Designing a minibinder against the ArsD repressor

The target is the arsenical resistance operon transcriptional repressor ArsD from Lactobacillales.

Target sequence: MEKLAIYEPALCCSTGVCGPSVDENLIRITAVMQHVRKVEGKQMVRYNLSANPNSFIRNEAVQQVLQEKGIDGLPVTVLNNDTIVKVGDYPTNQEIADWLGVSLEKTTASTVK

Starting binder sequence: SEADERTATVLEIIFKDIVKESPKFSYKRVMNVLRDLMDLVRDHIRKIKESGDDSPMALRILRRLRRLYRAIKRFYEKVKAAAQ

Predicted starting complex, target first:
Amino acid sequence: MEKLAIYEPALCCSTGVCGPSVDENLIRITAVMQHVRKVEGKQMVRYNLSANPNSFIRNEAVQQVLQEKGIDGLPVTVLNNDTIVKVGDYPTNQEIADWLGVSLEKTTASTVK
Amino acid sequence: SEADERTATVLEIIFKDIVKESPKFSYKRVMNVLRDLMDLVRDHIRKIKESGDDSPMALRILRRLRRLYRAIKRFYEKVKAAAQ
């Protein structure tokens, strides 16, 4: 089981449509997670700082990022619970595909970003 | 312990982030997350006390956590008052 976890800032909207503006990263990440859910042996999960504080506390690598960078280190992306692969921004679809070894084809058109 | 110190730091960062971002969200959502954070801080204080660790580091961490709990509660009460 390979797991990619994105640790997000507090009050971050899960859908990307929670205020006066739309967050395209969160809409994209949600769609990617739905695709990854269909892939055997691969897992993608999001932890929100305000909703899932225990997940941040339990992860030593994430704690280190928060101690060094504070909230500017978020979002932080962790592979297999212990490997920081990206800090300060959401991963691209290509990065997710590379880290998890998955294809992010959503249609026969093969459009991936 | 050093793990407890890192945990206290993370909890303080969570509070700072909530305070910074709170104007963008409803009073109900802000109050809910603050209540959950108060519970988490209280639970960690209890864990340290139940461990029996009375070292100077543990006592310093307990004081930090108690101070944090009071700060969260003060902010919660401000938000609650503004919601009425």
């Amino acid at each position: 089981m390979e797991k990619l976890a994105i640790y997000e800032p507090a009050l971050c909207c899960s859908t990307g449509v929670c205020g006066p503006s739309v967050d395209e990263n969160l809409i994209r990440i949600t769609a990617v997670m739905q695709h990854v859910r269909k892939v055997e042996g691969k897992q993608m999960v999001r932890y929100n700082l305000s909703a899932n504080p225990n997940s941040f506390i339990r992860n030593e690598a994430v704690q280190q990022v928060l101690q060094e960078k504070g909230i500017d280190g978020l979002p932080v992306t962790v592979l297999n619970n212990d490997t920081i692969v990206k800090v300060g921004d959401y991963p691209t679809n290509q990065e997710i595909a590379d880290w998890l070894g998955v294809s992010l084809e959503k249609t026969t058109a093969s459009t991936v970003k | 312990s050093e793990a407890d110190e890192r945990t206290a730091t993370v909890l303080e960062i969570i509070f700072k982030d909530i305070v910074k971002e709170s104007p963008k969200f409803s009073y109900k959502r802000v109050m809910n997350v603050l209540r959950d954070l108060m519970d988490l801080v209280r639970d960690h204080i209890r864990k340290i006390k139940e461990s029996g660790d009375d070292s100077p580091m543990a006592l310093r961490i307990l004081r930090r956590l108690r101070r944090l709990y009071r700060a969260i509660k003060r902010f919660y009460e401000k938000v609650k008052a503004a919601a009425q």

Nothing here is measured in a laboratory; all structures and effects on binding are computed predictions.

1. Problem: Does mutating binder valine 10 to aspartate and arginine 29 to tryptophan enhance predicted binding? Solution: No, it reduces predicted binding. Val10 rests against target Gln63 and Leu66, while Arg29 grazes target Leu11, Cys12 and Cys13. The variant cannot be placed reliably, so its contacts are unknown, though burying a charge at position 10 could be costly. The starting binder remains the best design so far, the base for each new variant until one improves on it.

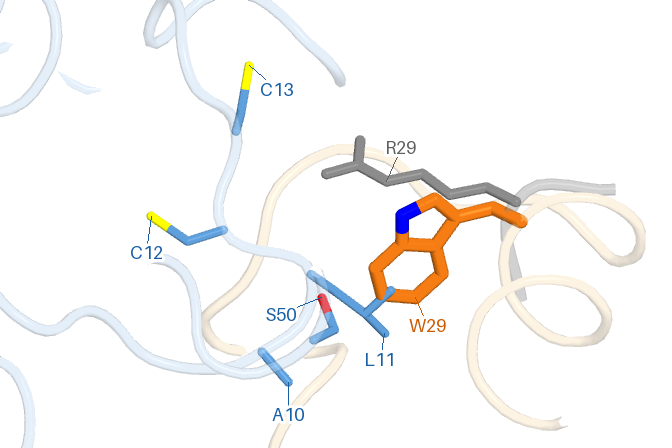
Arginine 29 to tryptophan, overlaid on the earlier pose, with the old side chain gray, the new one orange and target residues, including Leu11, Cys12 and Cys13, blue. Only one of the repeated predictions is pictured each time, with dashes for its possible hydrogen bonds; the text follows the consensus of the predictions, so the two can differ.

2. Problem: How does the variant with binder isoleucine 14 to phenylalanine and leucine 40 to serine stack up against the best design so far? Solution: Roughly level in predicted binding, so neither mutation is kept. Phe14 retains target Leu49 and trades Pro53 for Ala10 and Ser50. The small Ser40 gives up leucine's contacts with target Pro53 and Ile57. The effects may cancel, or both may be minor.

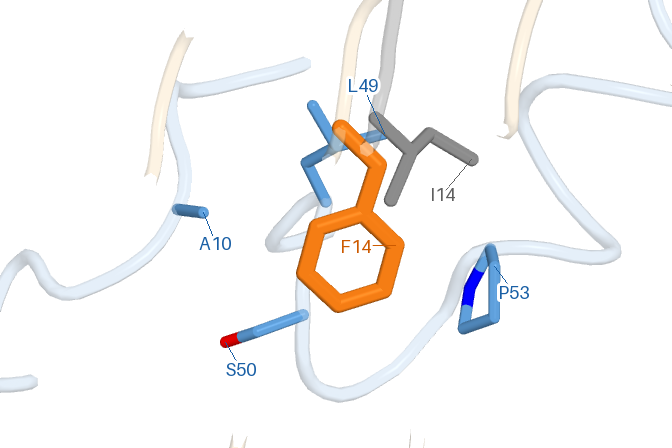
Isoleucine 14 to phenylalanine beside target Ala10, Leu49, Ser50 and Pro53.

3. Problem: Is mutating binder aspartate 17 to isoleucine and arginine 29 to methionine a gain or a loss? Solution: A large predicted gain, and both mutations are carried forward. On the first helix, Ile17 loses aspartate's hydrogen bond to the target Ala10 backbone but still meets target Leu49 and Ile71. On the second, Met29 settles against target Leu11 and Cys12, which arginine only brushes. An uncharged, flexible chain plausibly suits that nonpolar loop, but neither mutation can be credited alone.

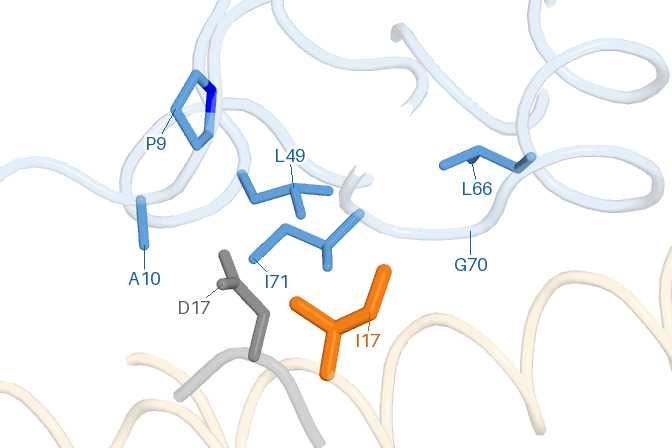
Aspartate 17 to isoleucine beside target Ala10, Leu49 and Ile71.

4. Problem: With arginine 6 to threonine and leucine 40 to asparagine, is the binder a weaker or stronger partner? Solution: Much weaker, the prediction suggests. Arg6 forms a salt bridge with target Glu60 and a hydrogen bond to Gln63, while Leu40 lies against target Pro53 and Asn54. No dependable pose emerges, but threonine cannot supply that positive charge, and asparagine lacks leucine's nonpolar surface.

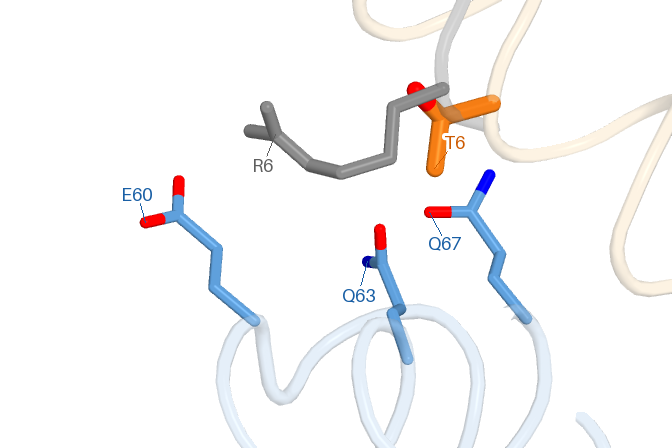
Arginine 6 to threonine beside target Glu60, Gln63 and Gln67.

5. Problem: Is mutating binder isoleucine 13 to leucine and aspartate 36 to asparagine expected to increase affinity? Solution: No; a large decrease is expected. Ile13 touches target Leu66 and Gln67, whereas Leu13 reaches only Gln67. Asp36 skims target Ser50 and Pro53, and Asn36 makes no lasting contact. Altered branching at position 13 may spoil the fit, although these modest changes do not fully explain the drop.

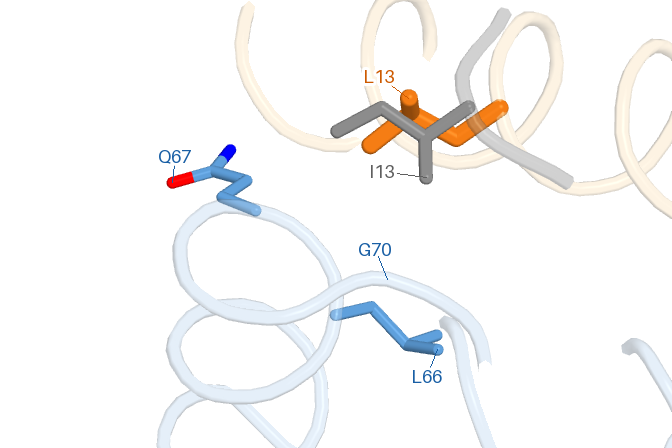
Isoleucine 13 to leucine beside target Leu66, Gln67 and Gly70.

6. Problem: Does mutating binder isoleucine 13 to valine enhance binding? Solution: No, it reduces modelled binding. Val13 keeps target Leu66 but exchanges Gln67 for Gly70, and binder Ile14 loses touch with Leu66. Valine has the same branching with one carbon fewer, so isoleucine's extra reach probably helps against this target helix.

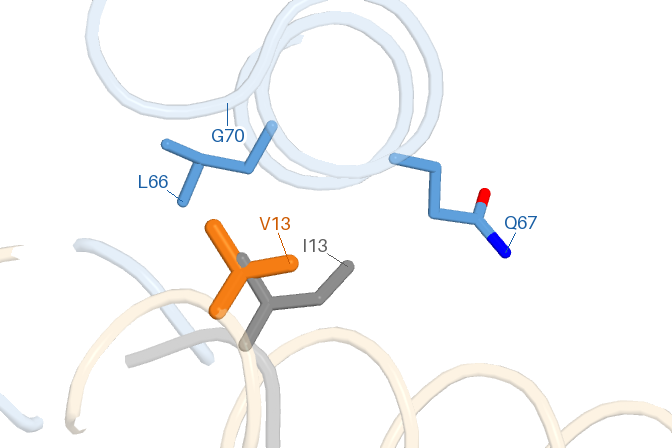
Isoleucine 13 to valine beside target Leu66, Gln67 and Gly70.

7. Problem: How does the binder's methionine 29 to tryptophan variant compare with the best design so far? Solution: Behind it in predicted binding. Met29 contacts target Leu11 and Cys12; Trp29 contacts Cys12 and Ser50 instead. The rigid ring may follow this loop less closely than methionine's pliable chain.

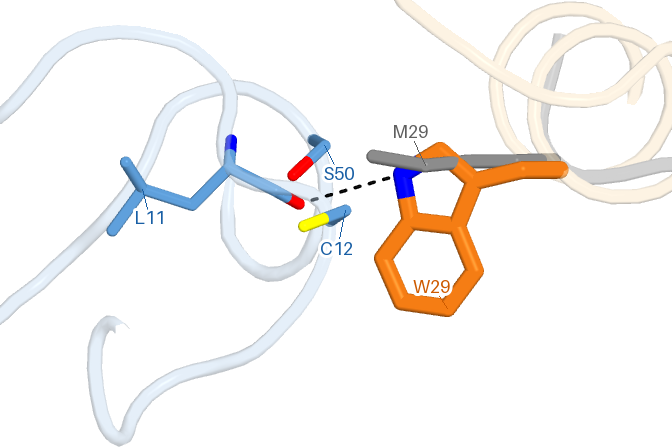
Methionine 29 to tryptophan beside target Leu11, Cys12 and Ser50.

8. Problem: Would you call binder leucine 11 to valine with methionine 29 to phenylalanine a gain or a loss? Solution: A large loss in computed binding. Beforehand, binder Leu11 meets target Ile57, and Met29 meets target Leu11 and Cys12. The variant's placement is uncertain, so shorter reach at position 11 and a stiff ring at 29 are only possible causes.

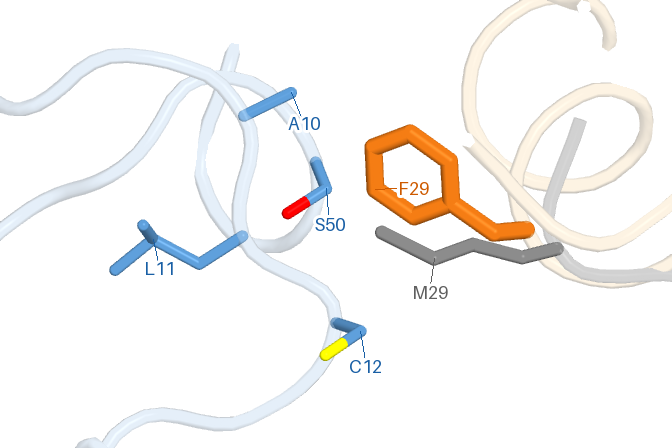
Methionine 29 to phenylalanine, overlaid on the earlier pose, beside target Leu11, Cys12 and Ser50.

9. Problem: Do phenylalanine 25 to leucine and alanine 71 to aspartate make the binder a weaker or stronger partner? Solution: Stronger, as modelled, and both mutations are kept. In the binder's loop, Leu25 touches target Ala10, Leu11 and Cys12, just as phenylalanine does. Asp71, on the third helix, stays off the interface like the alanine it replaces. Binder Ile18 now reaches target Leu49, and binder Glu21 hydrogen-bonds to the target Ala10 backbone. The smaller leucine may let its neighbors approach, though it is not tested alone.

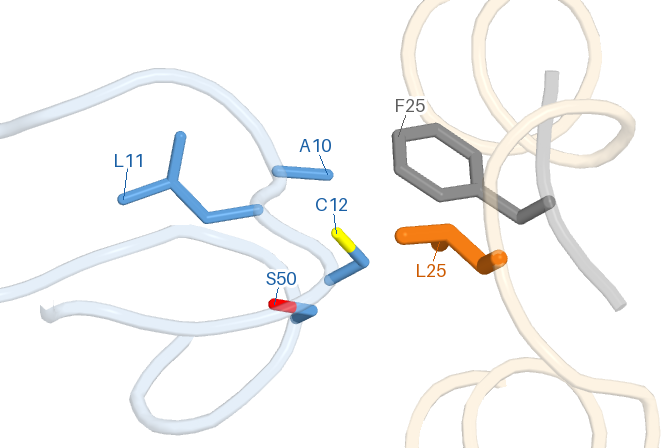
Phenylalanine 25 to leucine beside target Ala10, Leu11 and Cys12.

10. Problem: Is binder leucine 25 to alanine expected to increase affinity? Solution: No; a decrease is expected. Ala25 retains target Leu11 but loses Ala10 and Cys12, and binder Ile18 parts from target Leu49. A lone methyl group seems too small to cover this loop.

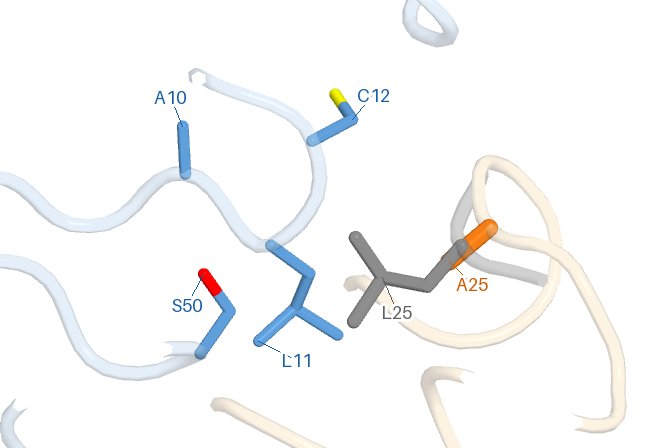
Leucine 25 to alanine beside target Ala10, Leu11 and Cys12.

11. Problem: Do binder valine 10 to glutamine and glutamate 21 to isoleucine enhance binding? Solution: No, predicted binding falls sharply. Val10 sits among target Ile57, Gln63 and Leu66, and Glu21 hydrogen-bonds to the target Ala10 backbone. The new contacts cannot be assigned with confidence. Glutamine may be too long and polar for its site, and isoleucine's side chain cannot form hydrogen bonds.

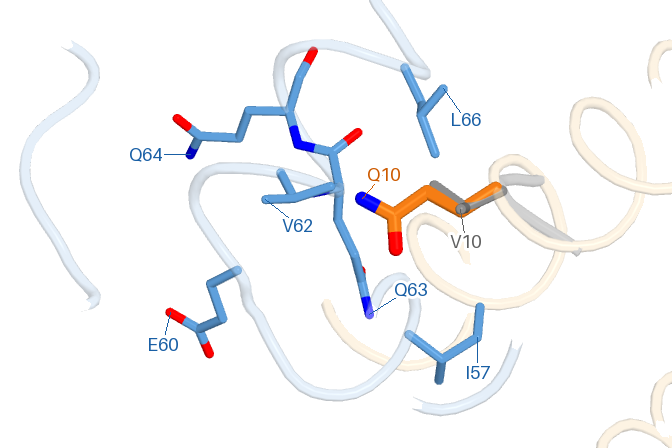
Valine 10 to glutamine, overlaid on the earlier pose, beside target Ile57, Gln63 and Leu66.

12. Problem: How does binder aspartate 36 to tryptophan with leucine 40 to methionine stack up against the best design so far? Solution: Far behind it in modelled binding. Where Asp36 only grazes target Pro53, Trp36 touches Pro53, Asn54 and Ile57 and hydrogen-bonds to Asn54. However, position 40 shifts from target Pro53 and Asn54 to Ile57, and binder Arg6 loses its salt bridge and hydrogen bond. The added bulk may win local contacts at the expense of those elsewhere.

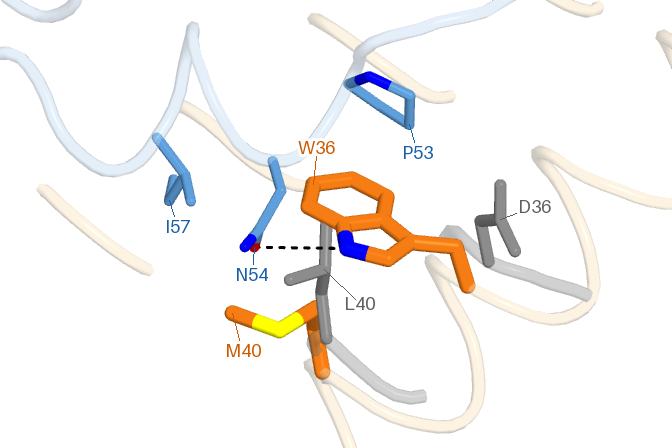
Leucine 40 to methionine and aspartate 36 to tryptophan beside target Pro53, Asn54 and Ile57.

13. Problem: Is the variant with binder valine 10 to histidine and valine 33 to methionine a gain or a loss? Solution: A large predicted loss. His10 hydrogen-bonds to target Glu60 and the Ile57 backbone but leaves Leu66. Met33 keeps target Ser50 and swaps Pro53 for Ala10 and Leu49. Binder Arg6 also loses its hydrogen bond to target Gln63, suggesting that the larger side chains disturb the surrounding fit.

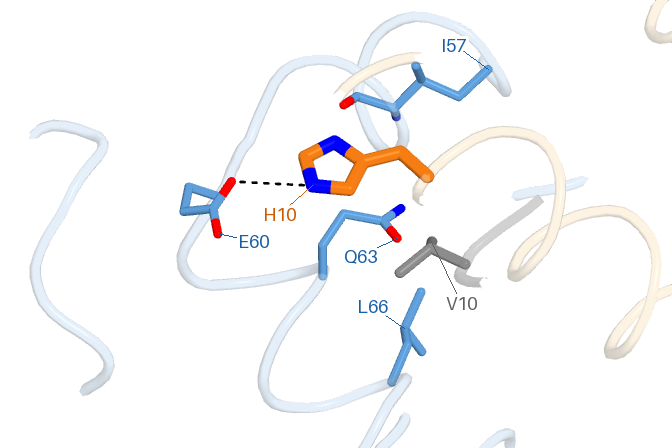
Valine 10 to histidine beside target Ile57, Glu60, Gln63 and Leu66.

14. Problem: Is the binder a weaker or stronger partner with glutamate 21 to histidine and leucine 25 to glutamine? Solution: Much weaker, by prediction. His21 touches target Leu11 and Ile71 but lacks glutamate's hydrogen bond to Ala10. Gln25 keeps only target Leu11, losing Ala10 and Cys12, and binder Met29 also slips off Cys12. A polar amide may be a poor match for this loop, though either mutation could be responsible.

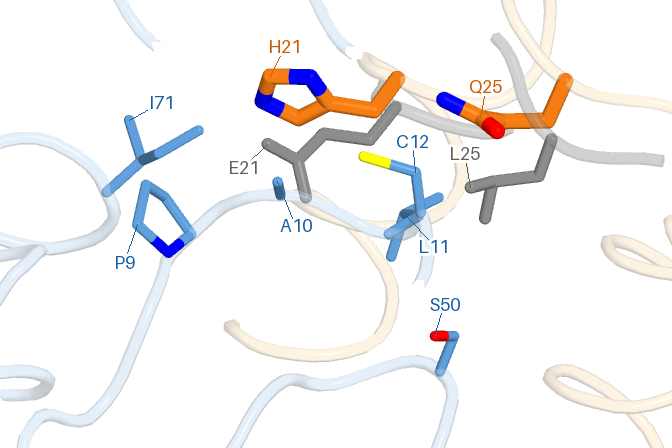
Glutamate 21 to histidine and leucine 25 to glutamine beside target Ala10, Leu11, Cys12 and Ile71.

15. Problem: Are binder arginine 6 to tyrosine and lysine 24 to tryptophan expected to increase affinity? Solution: No; a steep decrease is expected. Tyrosine cannot reproduce arginine's salt bridge to target Glu60, while Lys24 has only glancing contact with target Ala10 and Cys12. The variant has no trustworthy pose, so the lost charge pair is a plausible cause, as is crowding by tryptophan.

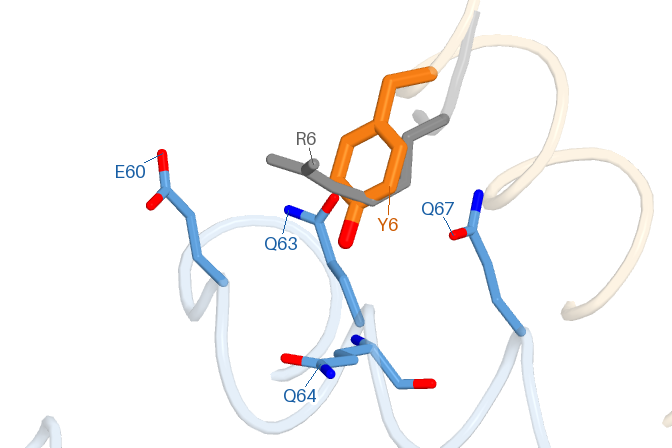
Arginine 6 to tyrosine beside target Glu60, Gln63, Gln64 and Gln67.

16. Problem: Does mutating binder lysine 20 to leucine and methionine 29 to tyrosine enhance binding? Solution: No, it greatly reduces computed binding. Leu20 meets target Ile71 more fully than lysine does, and Tyr29 adds target Leu11 and Ser50 to methionine's contact with Cys12. Yet binder Ile18, Glu21 and Val33 lose their packing against target Leu49, Ala10 and Pro53, respectively. A ring at position 29 may hold these neighbors away, though Leu20 could contribute.

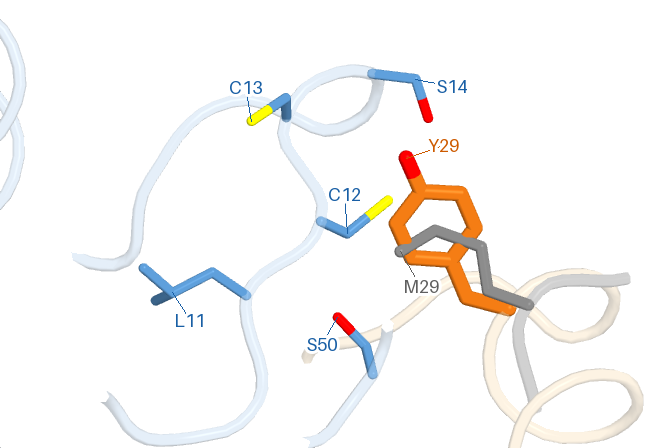
Methionine 29 to tyrosine beside target Leu11, Cys12 and Ser50.

17. Problem: Where does binder valine 10 to isoleucine with leucine 40 to histidine stand against the best design so far? Solution: Far behind it in predicted binding. Ile10 keeps target Gln63 but leaves Ile57 and Leu66 for Gln67. His40 hydrogen-bonds to target Asn54 and trades Pro53 for Ile57, while binder Arg6 loses its hydrogen bond to target Gln63. The new contacts apparently fail to replace the original fit.

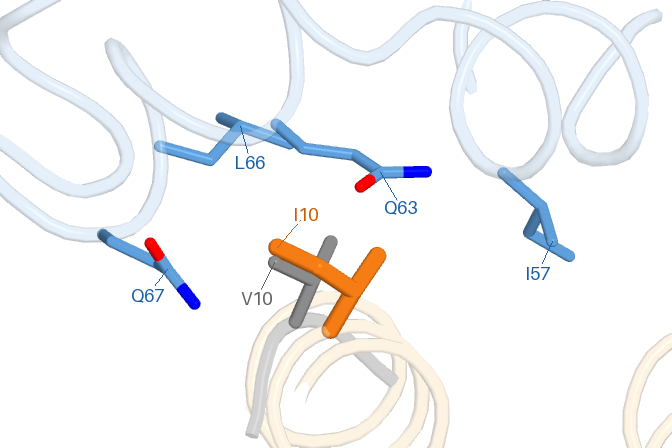
Valine 10 to isoleucine beside target Ile57, Gln63, Leu66 and Gln67.

18. Problem: In your view, is binder isoleucine 17 to glutamate a gain or a loss? Solution: A predicted gain, and the mutation is kept. Like isoleucine, Glu17 lies against target Leu49 and Ile71. Binder Arg6 adds packing with target Glu60 and Gln64, and binder Ile13 with target Ile71, although binder Ile14 leaves target Leu66 and binder Glu21 loses its hydrogen bond. Glutamate, longer than the original aspartate, may pack with its carbons while its charge reaches water, but the contacts do not settle the reason.

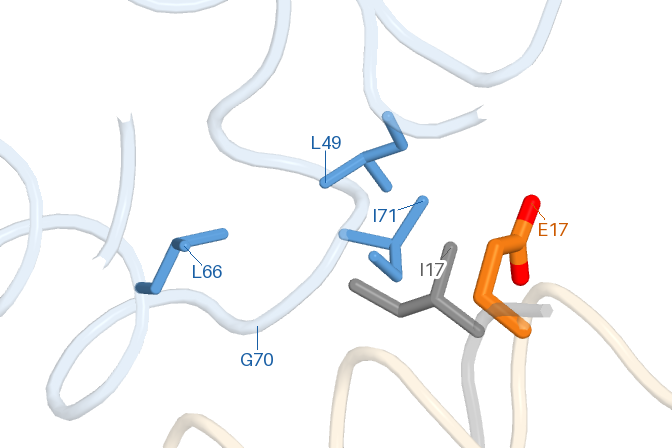
Isoleucine 17 to glutamate beside target Leu49, Leu66, Gly70 and Ile71.

19. Problem: Do leucine 11 to arginine and isoleucine 13 to valine make the binder a weaker or stronger partner? Solution: Much weaker, according to the prediction. Binder Leu11 rests on target Ile57 and Ile13 on target Ile71, but the variant finds no convincing placement. Valine at 13 is unfavorable alone in variant 6, and a charge beside target Ile57 may add to the cost.

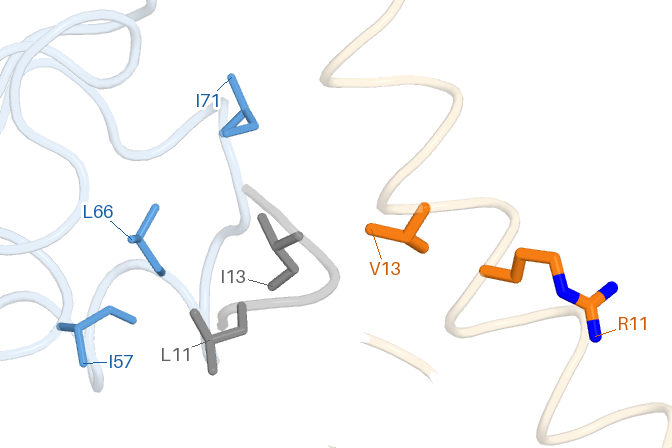
Isoleucine 13 to valine and leucine 11 to arginine, overlaid on the earlier pose, beside target Ile57, Leu66 and Ile71.

The best design overall is variant 18, which has a confidently modelled interface and far better predicted binding than the start. It carries aspartate 17 to glutamate, phenylalanine 25 to leucine, arginine 29 to methionine and alanine 71 to aspartate.

Final binder sequence: SEADERTATVLEIIFKEIVKESPKLSYKMVMNVLRDLMDLVRDHIRKIKESGDDSPMALRILRRLRRLYRDIKRFYEKVKAAAQ

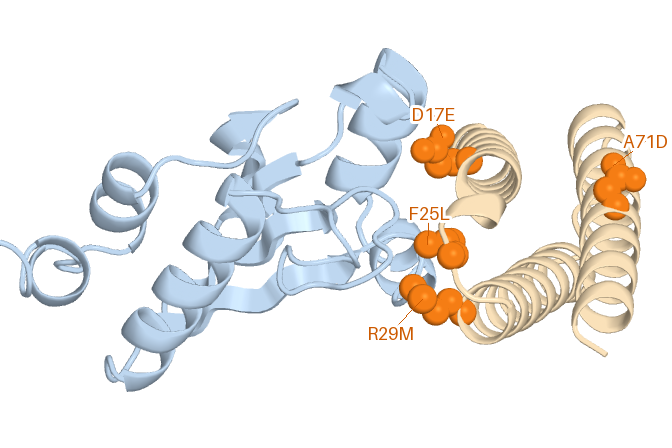
The final complex, with the target pale blue, the binder pale orange and side chains that differ from the start as orange spheres.

Along the binder's first helix, the predictions favor arginine at position 6, paired with target Glu60 and Gln63, followed by a closely fitted nonpolar strip. Binder Val10, Leu11, Ile13 and Ile14 together cover target Leu49, Ile57, Leu66 and Ile71. At position 17, glutamate is preferred to isoleucine despite its nonpolar neighbors.

Against the target loop from Ala10 to Cys12, the predictions favor medium-sized nonpolar side chains, binder Leu25 and Met29, with Glu21 retained alongside. On the second helix, binder Val33 and Leu40 complete the interface at target Ser50, Pro53 and Asn54.

The predictions discourage aromatic rings at binder position 29, tiny or polar residues at 25, larger or polar residues at 10, and replacing Arg6, Leu11 or Ile13. Much of this evidence comes from paired mutations; only Val13, Ala25 and Trp29 are shown to be unfavorable alone. Overall, they favor preserving the fit of the whole interface over adding bulk or hydrogen bonds at one spot.